Substitutions in a minibinder against a bacterial DUF2185 domain-containing protein

Target sequence: MHSHQFDHWPFADAHNTASFSTTKVVREHLPVLMVSHDADGAWQFLDASTDEPGEALLVCMACMYERDQSLEQIADLPLGWSAWRQEVGGTWERFENPPEDDDEDADSTD

Starting binder, 92 residues: MKKKKKKRRFKITVIFDDKEFEFEFIVDEDEFEILEDLAENFDDFDSLIEAFRENAEIQITLTGLNESNYKELKKNAKEIAKFIRFEFRKLR

Predicted starting complex, target first:
Amino acid sequence: MHSHQFDHWPFADAHNTASFSTTKVVREHLPVLMVSHDADGAWQFLDASTDEPGEALLVCMACMYERDQSLEQIADLPLGWSAWRQEVGGTWERFENPPEDDDEDADSTD
Amino acid sequence: MKKKKKKRRFKITVIFDDKEFEFEFIVDEDEFEILEDLAENFDDFDSLIEAFRENAEIQITLTGLNESNYKELKKNAKEIAKFIRFEFRKLR
Repeated sequence: MHSHQFDHWPFADAHNTASFSTTKVVREHLPVLMVSHDADGAWQFLDASTDEPGEALLVCMACMYERDQSLEQIADLPLGWSAWRQEVGGTWERFENPPEDDDEDADSTD
Repeated sequence: MKKKKKKRRFKITVIFDDKEFEFEFIVDEDEFEILEDLAENFDDFDSLIEAFRENAEIQITLTGLNESNYKELKKNAKEIAKFIRFEFRKLR
């Protein structure tokens, strides 16, 4: 793990908290265009590839923030929510994640 | 009389920043289901590893861990456990 120091740390999580990403973002240097703050507290930082997402890996949140400090703009993303943008510097569009419980059938609502 | 099932070797590689560590398991199909269930029911790395090693019939090898990185990995045990569960689902 790398040692990082920041004047401002925008996330509620500790800066050395592991986050999920992919080899596309971390090794191929594709931009972070999709972010998820999962209901279990985990963060995901993805390049929005839909057909070839790359291999999953863990990276500390400080390392991710050092790559792109505009991620502070979604550091208040609630649990169970995602944010998407067209390009770095673009406007984030936030949306609630799909349910992750059962098979998503309506019969579980009674 | 019950025949012994053939054991298989498989690996889960966890990449964290610039570090890699591997879990290598040598298990039959029944033991694999035990590991999968353990991974689904634990939310931290130390508990998961201890549970794996306490099963006397499960062979496990860990590489890449050392004293200098272990404390930092323990701070992120929940995320690592989630990663391991994710990798188990891919191996089905």

The site on this DUF2185 protein centers on a strand running from Ala56 to Cys60, with Ala18 and Phe20 alongside and the acidic Asp38 and Asp40 to one side. The binder's first strand and the loop after it form backbone hydrogen bonds with target Leu58. Its third helix covers the neighboring nonpolar surface and hydrogen bonds through Asn76 to the backbone of target Asn16 and Ala18. All structures and changes in binding here come from computation, not measurement. Each step makes substitutions in the template, the best binder so far, and is compared with it.

Step 1 combines Val14→Leu, Phe16→Trp and Phe83→Gln, giving a much poorer predicted binder. In the template, Val14 grazes target Leu58, Phe16 lies against target Met1, Ala18 and Leu58 through Cys60, and Phe83 covers target Phe20, Ala56, Leu57 and Leu58. The variant cannot be placed reliably. Added bulk on the strand or a polar amide on a hydrophobic patch could each be responsible.

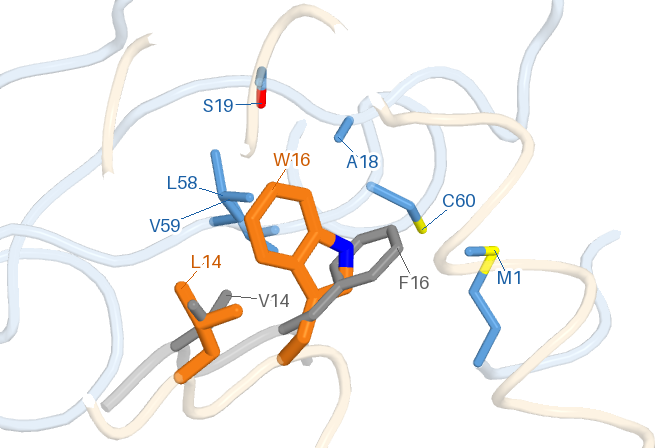
Phe16→Trp and Val14→Leu overlaid on the template's pose near target Ala18, Leu58 and Cys60, with old side chains gray, new ones orange and target residues blue. Dashes in these pictures mark polar contacts in a single prediction; the text goes by what most predictions agree on, which may be fewer bonds.

Step 2 makes Asp17→Glu and Lys82→Ala. The predicted effect is strongly negative, and no dependable complex emerges. Asp17 hydrogen bonds to the backbone of target Leu58 and Cys60, while Lys82 rests on target Phe20 and forms salt bridges with Asp38 and Asp40. Alanine cannot pair with those acids, a plausible cost, although the longer glutamate may also contribute.

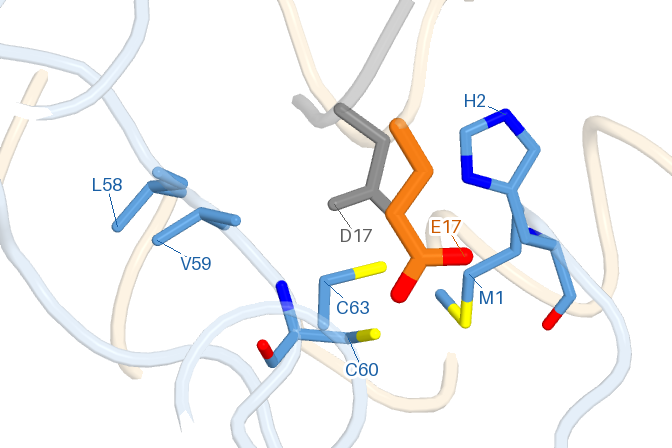
Asp17→Glu overlaid on the template's pose near target Leu58, Cys60 and Cys63.

With Ile80→Leu and Phe83→Tyr in step 3, predicted affinity decreases. Ile80 only brushes target Leu58, whereas Phe83 sits on the patch around it. Tyrosine would bring a hydroxyl to that nonpolar surface, but the variant's placement is too uncertain to tell which substitution matters.

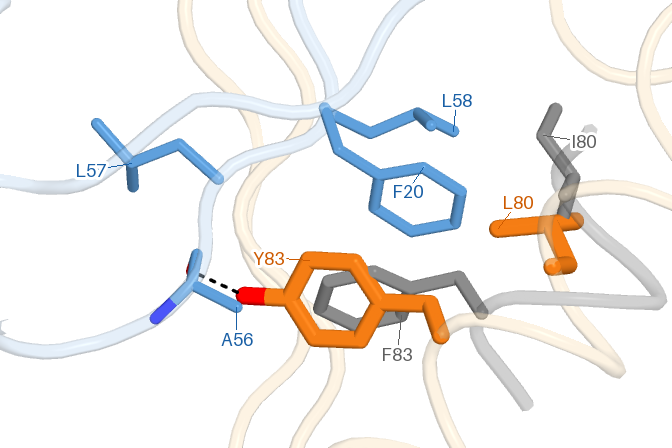
Phe83→Tyr and Ile80→Leu with target Phe20, Ala56, Leu57 and Leu58.

Step 4 tests Phe42→Tyr alone, which is computed to be unfavorable. This binder loop residue has no persistent contact with the target, and the variant yields no reliable pose, so the contacts offer no explanation. The starting binder remains the template.

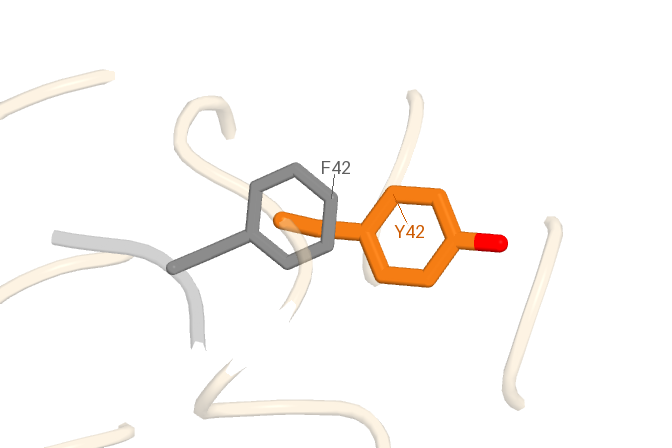
Phe42→Tyr, with no target residue close enough to be drawn.

Step 5 introduces Asp17→Gly, Glu72→Leu and Glu79→Gln, and the result is a better predicted binder. Gly17 gives up the aspartate's hydrogen bonds and only skims target His2, Cys60 and Cys63. Leu72 meets target Asn16 where the glutamate met Met1, and Gln79 keeps target Ala18 while adding Phe20.

The binder's first strand also settles differently. Thr13 now pairs with the backbone of target Leu58, Val14 rests on that residue, and Ile15 reaches target Val59, while Phe16 leaves both. Shedding negative charge may suit this acidic target, and glycine may free the loop, but no substitution is isolated. All three enter the template.

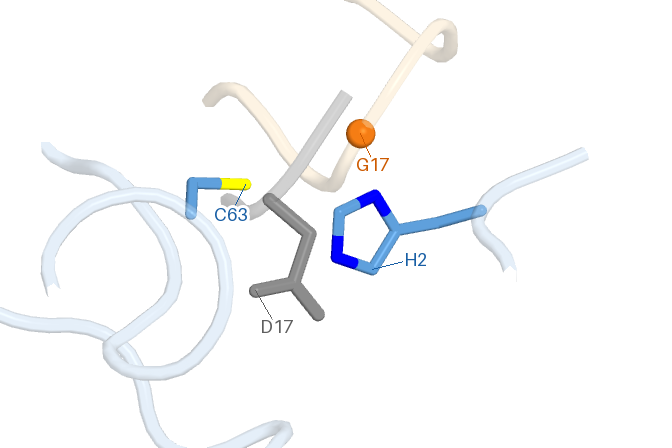
Asp17→Gly near target His2 and Cys63, with the earlier binder overlaid on the variant's pose.

Step 6, with Asp30→Lys, Leu35→Ala and Lys75→Glu, leaves predicted affinity essentially unchanged. Binder positions 30 and 35, in the first helix, make no lasting target contact before or after. Position 75 grazes target Asn16 with either charge. Such peripheral positions appear tolerant, and the template stays as it is.

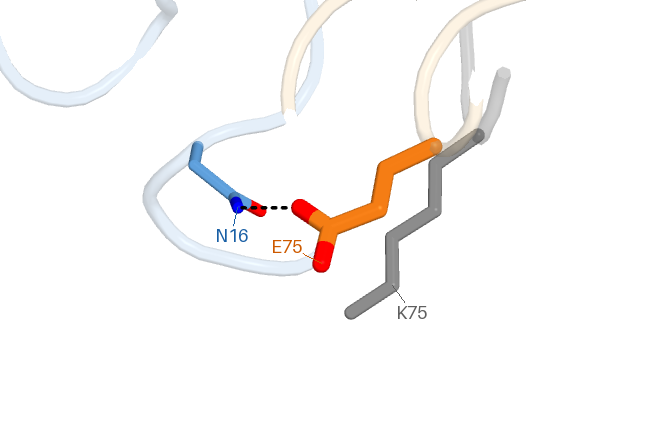
Lys75→Glu beside target Asn16.

In step 7, Asp43→Tyr and Lys82→His are computed to be highly unfavorable, with no trustworthy pose. Asp43 is a loop residue without a stable target contact, but Lys82 bridges to target Asp38 and Asp40. Histidine is shorter and mostly neutral, so it is unlikely to maintain those bridges. The parallel with step 2 suggests the lysine matters, though each replacement comes with a second substitution.

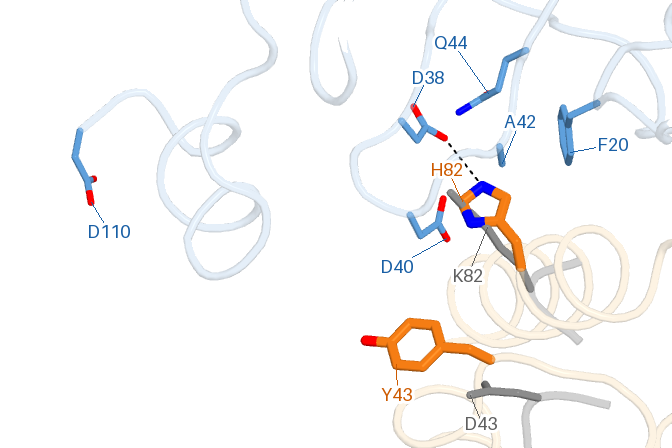
Lys82→His and Asp43→Tyr with target Phe20, Asp38 and Asp40.

Step 8 is Gln79→Val, and its predicted effect is negative. Valine touches target Ala18 and Phe20 just as glutamine does, and binder Ile15 even gains target Leu57, so lost contacts do not account for it. Valine branches at the beta carbon, close to the backbone, and may suit the helix less well. Gln79 stays.

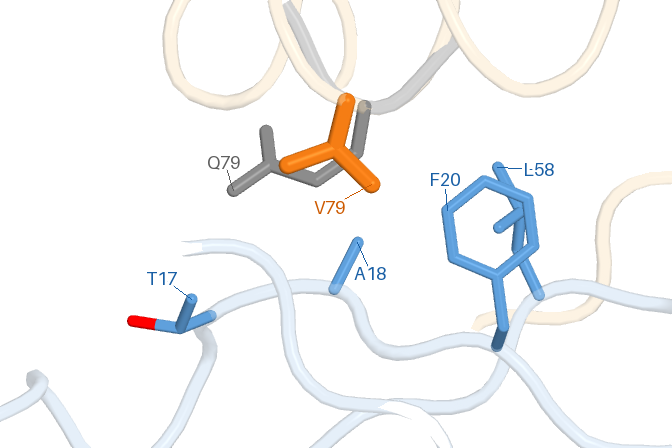
Gln79→Val with target Ala18, Phe20 and Leu58.

Step 9 makes Phe83→Leu, and predicted affinity increases. Leucine covers the same target residues as the ring: Phe20, Ala56, Leu57 and Leu58. The difference is presumably one of fit, with a smaller, helix-friendly side chain settling more easily while keeping the patch nonpolar. Leu83 joins the template.

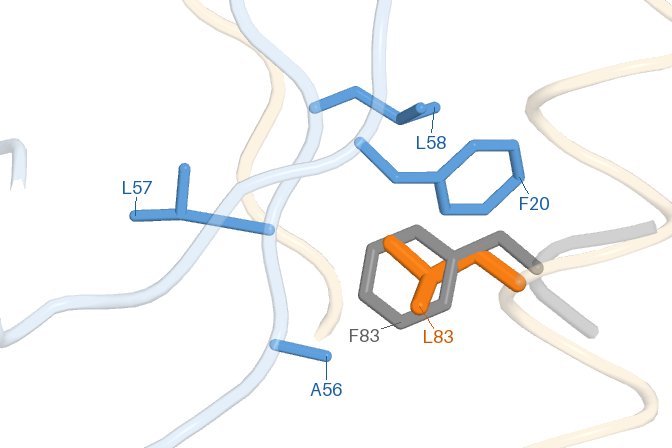
Phe83→Leu with target Phe20, Ala56, Leu57 and Leu58.

Step 10 pairs Leu83→Arg with Glu87→Trp and gives a far poorer predicted binder, one that cannot be positioned with confidence. Tryptophan removes the like-charge approach of binder Glu87 to target Glu55, but adds considerable bulk. Arginine puts a charge where Leu83 covers hydrophobic surface, which seems the likelier problem.

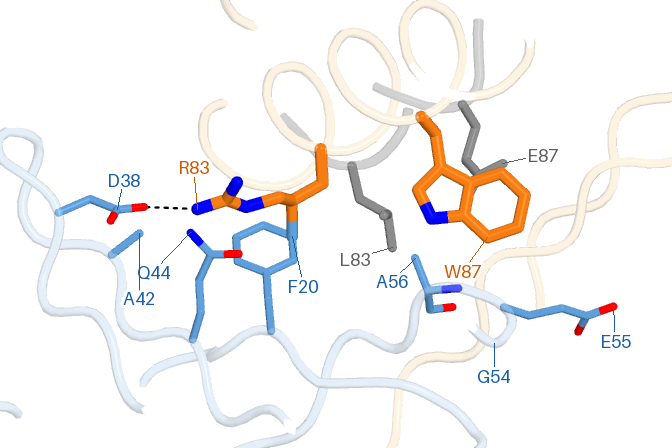
Leu83→Arg and Glu87→Trp with target Phe20, Asp38, Glu55 and Ala56.

For Ile80→Val and Leu83→Ile in step 11, the predicted effect is strongly negative. Ile80 now rests on target Leu58, which the shorter valine scarcely reaches, while Ile83 keeps leucine's partners. The binder's strand gains contacts with target Leu57 through Val59, but Leu72 loses target Asn16, and Asn76 loses both its hydrogen bond there and its contact with Thr17. Small changes in shape may be enough to unseat the helix.

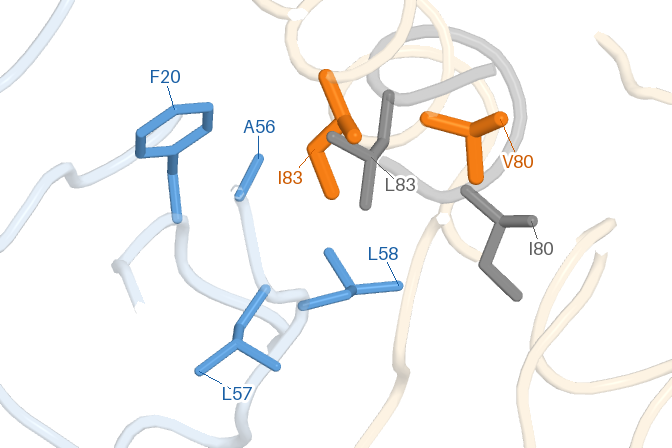
Leu83→Ile and Ile80→Val with target Phe20, Ala56, Leu57 and Leu58.

Step 12 tests Phe16→Trp by itself, and predicted affinity decreases sharply. Phe16 lies on target Cys60, and the larger indole also reaches target Ala18 and Leu58. The pose shifts, bringing binder Thr13, Ile15 and Glu87 to target Leu57, Val26 and Ala56, respectively, while Leu72 and Asn76 again lose target Asn16 and Thr17. The added bulk appears to gain contacts at the expense of the helix's hold on that loop.

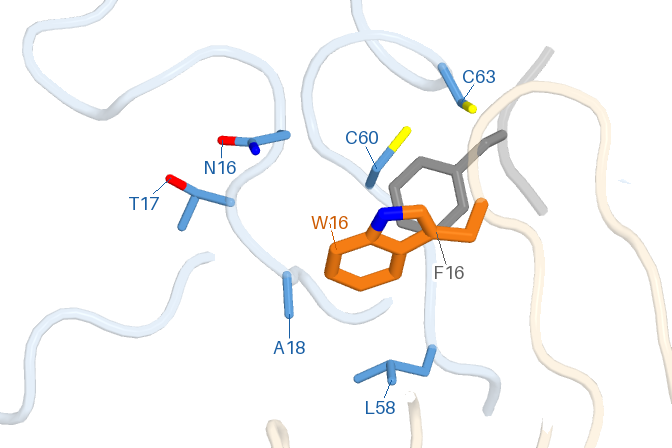
Phe16→Trp with target Asn16, Ala18, Leu58 and Cys60.

Step 13 brings Glu20→Trp and Ile80→Glu, a combination computed to be very unfavorable. Glu20, on the binder's second strand, forms a salt bridge with target Arg27 that tryptophan cannot make. Glutamate at 80 would set a charge against target Leu58. Either could explain why no reliable complex is found.

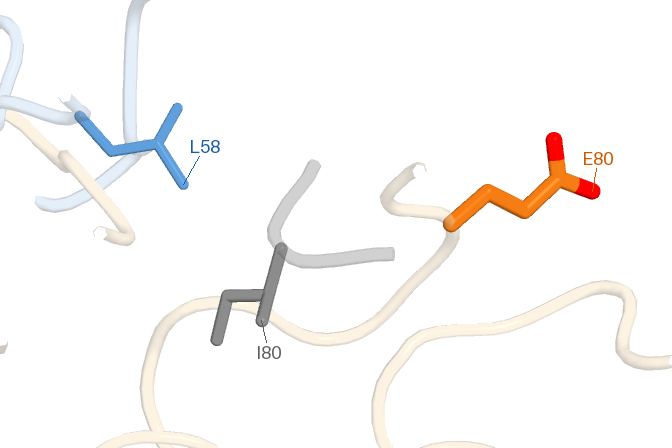
Ile80→Glu overlaid on the template's pose beside target Leu58.

With Asp18→Leu and Ile80→Asn, step 14 produces a much poorer predicted binder, again without a dependable pose. Binder Asp18, in a loop, only grazes target His2, whereas Ile80 supplies nonpolar contact with target Leu58. Together with the previous step, this suggests that position 80 needs to be hydrophobic, though it is never changed alone.

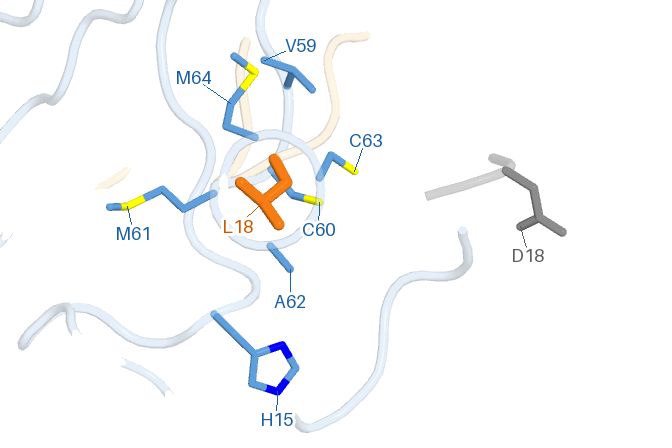
Asp18→Leu overlaid on the template's pose near target His15, Cys60 and Met61.

Step 15 combines Phe16→Trp and Phe86→Ala, and predicted affinity drops steeply. Tryptophan keeps target Cys60 and spreads onto Asn16, Thr17 and Ala18, while alanine loses the contact Phe86 makes with target Ala56. Binder Leu72 and Asn76 lose their interactions with target Asn16, and Gln79 loses one with target Leu58. Tryptophan alone carries a large predicted penalty, so the alanine's share is unclear.

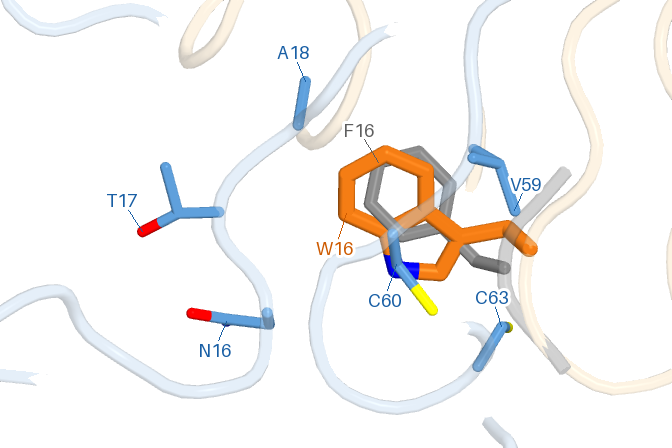
Phe16→Trp with target Asn16, Thr17, Ala18 and Cys60.

Step 16 makes Val14→Glu and Gln79→Leu, with a large negative predicted effect. Glu14 still lies on target Leu58, now placing a charge beside it. Leu79 keeps target Ala18, Phe20 and Leu58 and adds Ser19. Farther along the helix, Phe86 gains target Phe20 and Thr22, and Glu87 hydrogen bonds to target Ala56. Binder Asn76, however, loses Thr17 and its hydrogen bonds to the target backbone, an anchor that the new contacts apparently cannot replace.

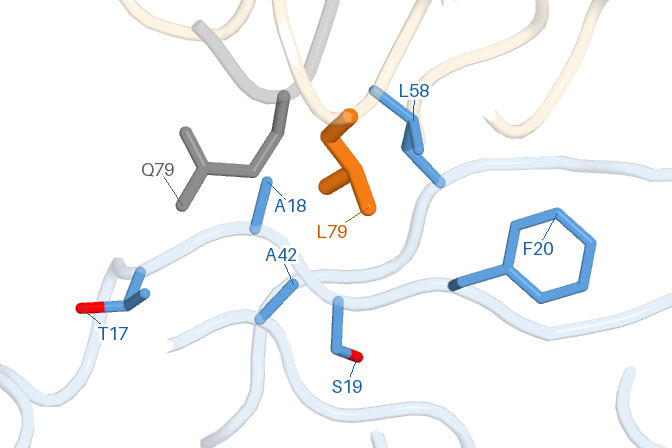
Gln79→Leu with target Ala18, Ser19, Phe20 and Leu58.

In step 17, Phe86→Tyr and Glu87→Lys are computed to be favorable. Tyrosine preserves the ring's contact with target Ala56. Lysine turns the like-charge approach to target Glu55 into a salt bridge and hydrogen bonds to the backbone of Ala56. Replacing repulsion with attraction is the natural explanation, although the tyrosine's contribution is not separated. Both pass into the template.

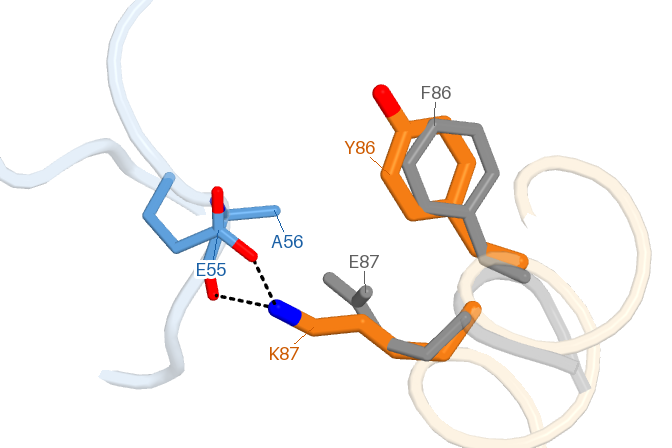
Glu87→Lys and Phe86→Tyr with target Glu55 and Ala56.

Step 18 tests Phe16→His, which makes a far poorer predicted binder. Histidine still touches target Cys60, but binder Ile80 loses target Leu58. With the larger tryptophan and the smaller, polar histidine both computed to be unfavorable, this position seems to need phenylalanine's size as well as its nonpolar face. Phe16 stays.

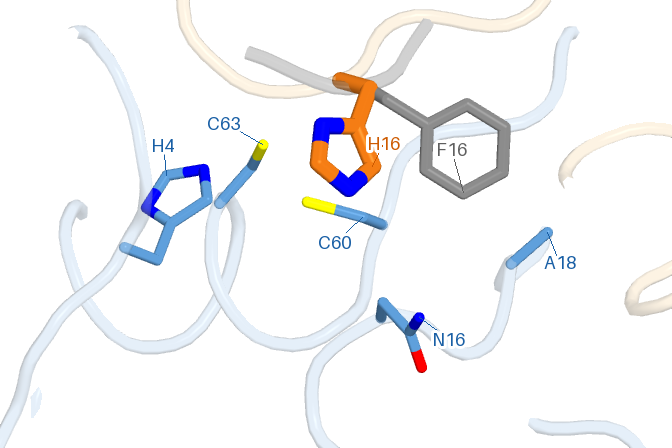
Phe16→His with target Asn16, Ala18 and Cys60.

Step 19 introduces Glu31→Asn and Phe88→Leu, and predicted affinity increases. Neither position, in the binder's first and third helices respectively, has a lasting target contact before or after, so the interface does not explain the result. Both substitutions are kept.

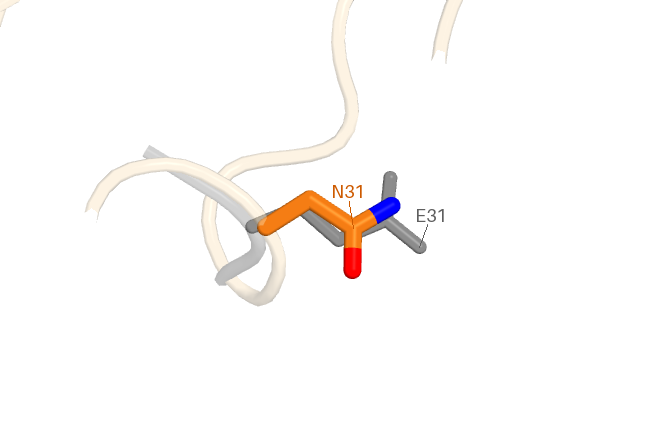
Glu31→Asn, with no target residue close enough to be drawn.

This template is the best design overall and a much better predicted binder than the start, with a confidently modelled interface. It carries Asp17→Gly, Glu31→Asn, Glu72→Leu, Glu79→Gln, Phe83→Leu, Phe86→Tyr, Glu87→Lys and Phe88→Leu.

Final binder: MKKKKKKRRFKITVIFGDKEFEFEFIVDEDNFEILEDLAENFDDFDSLIEAFRENAEIQITLTGLNESNYKLLKKNAKQIAKLIRYKLRKLR

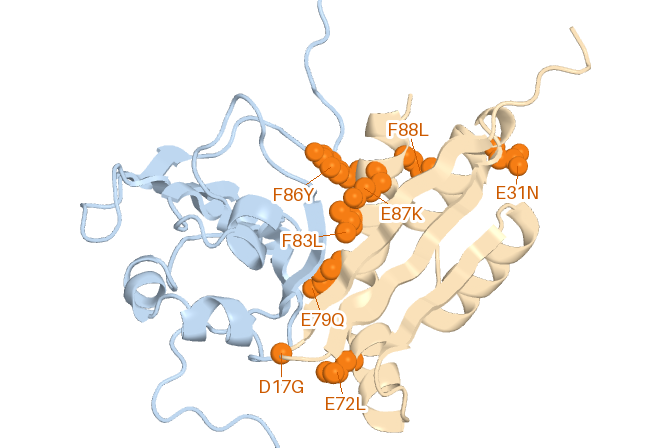
The whole final complex, with the target pale blue, the binder pale orange and side chains that differ from the start shown as orange spheres.

The predictions favor a binder that pairs a strand with the target's backbone and lays a helix beside it. Binder Thr13 and Ile15 hydrogen bond to target Leu58, and Ile15 also to Cys60. The nonpolar center calls for closely fitted side chains: Val14 and Ile80 on target Leu58, Phe16 on Cys60, and Leu83 across Phe20 and Ala56 through Leu58. Of these, the preferences for phenylalanine at 16 and leucine at 83 rest on single substitutions, as does that for glutamine over valine at 79.

Around that center, the favored design holds the target's Asn16 to Ala18 stretch through binder Leu72 and the hydrogen-bonding amide of Asn76, and keeps an aromatic ring at 86 against target Ala56. Its charges are complementary: binder Lys82 meets target Asp38 and Asp40, Lys87 meets Glu55, and Glu20 meets Arg27. The predictions argue against polar or charged side chains in the nonpolar center, tryptophan or histidine at 16, giving up Lys82, and extra contacts that pull Asn76 away from the target backbone.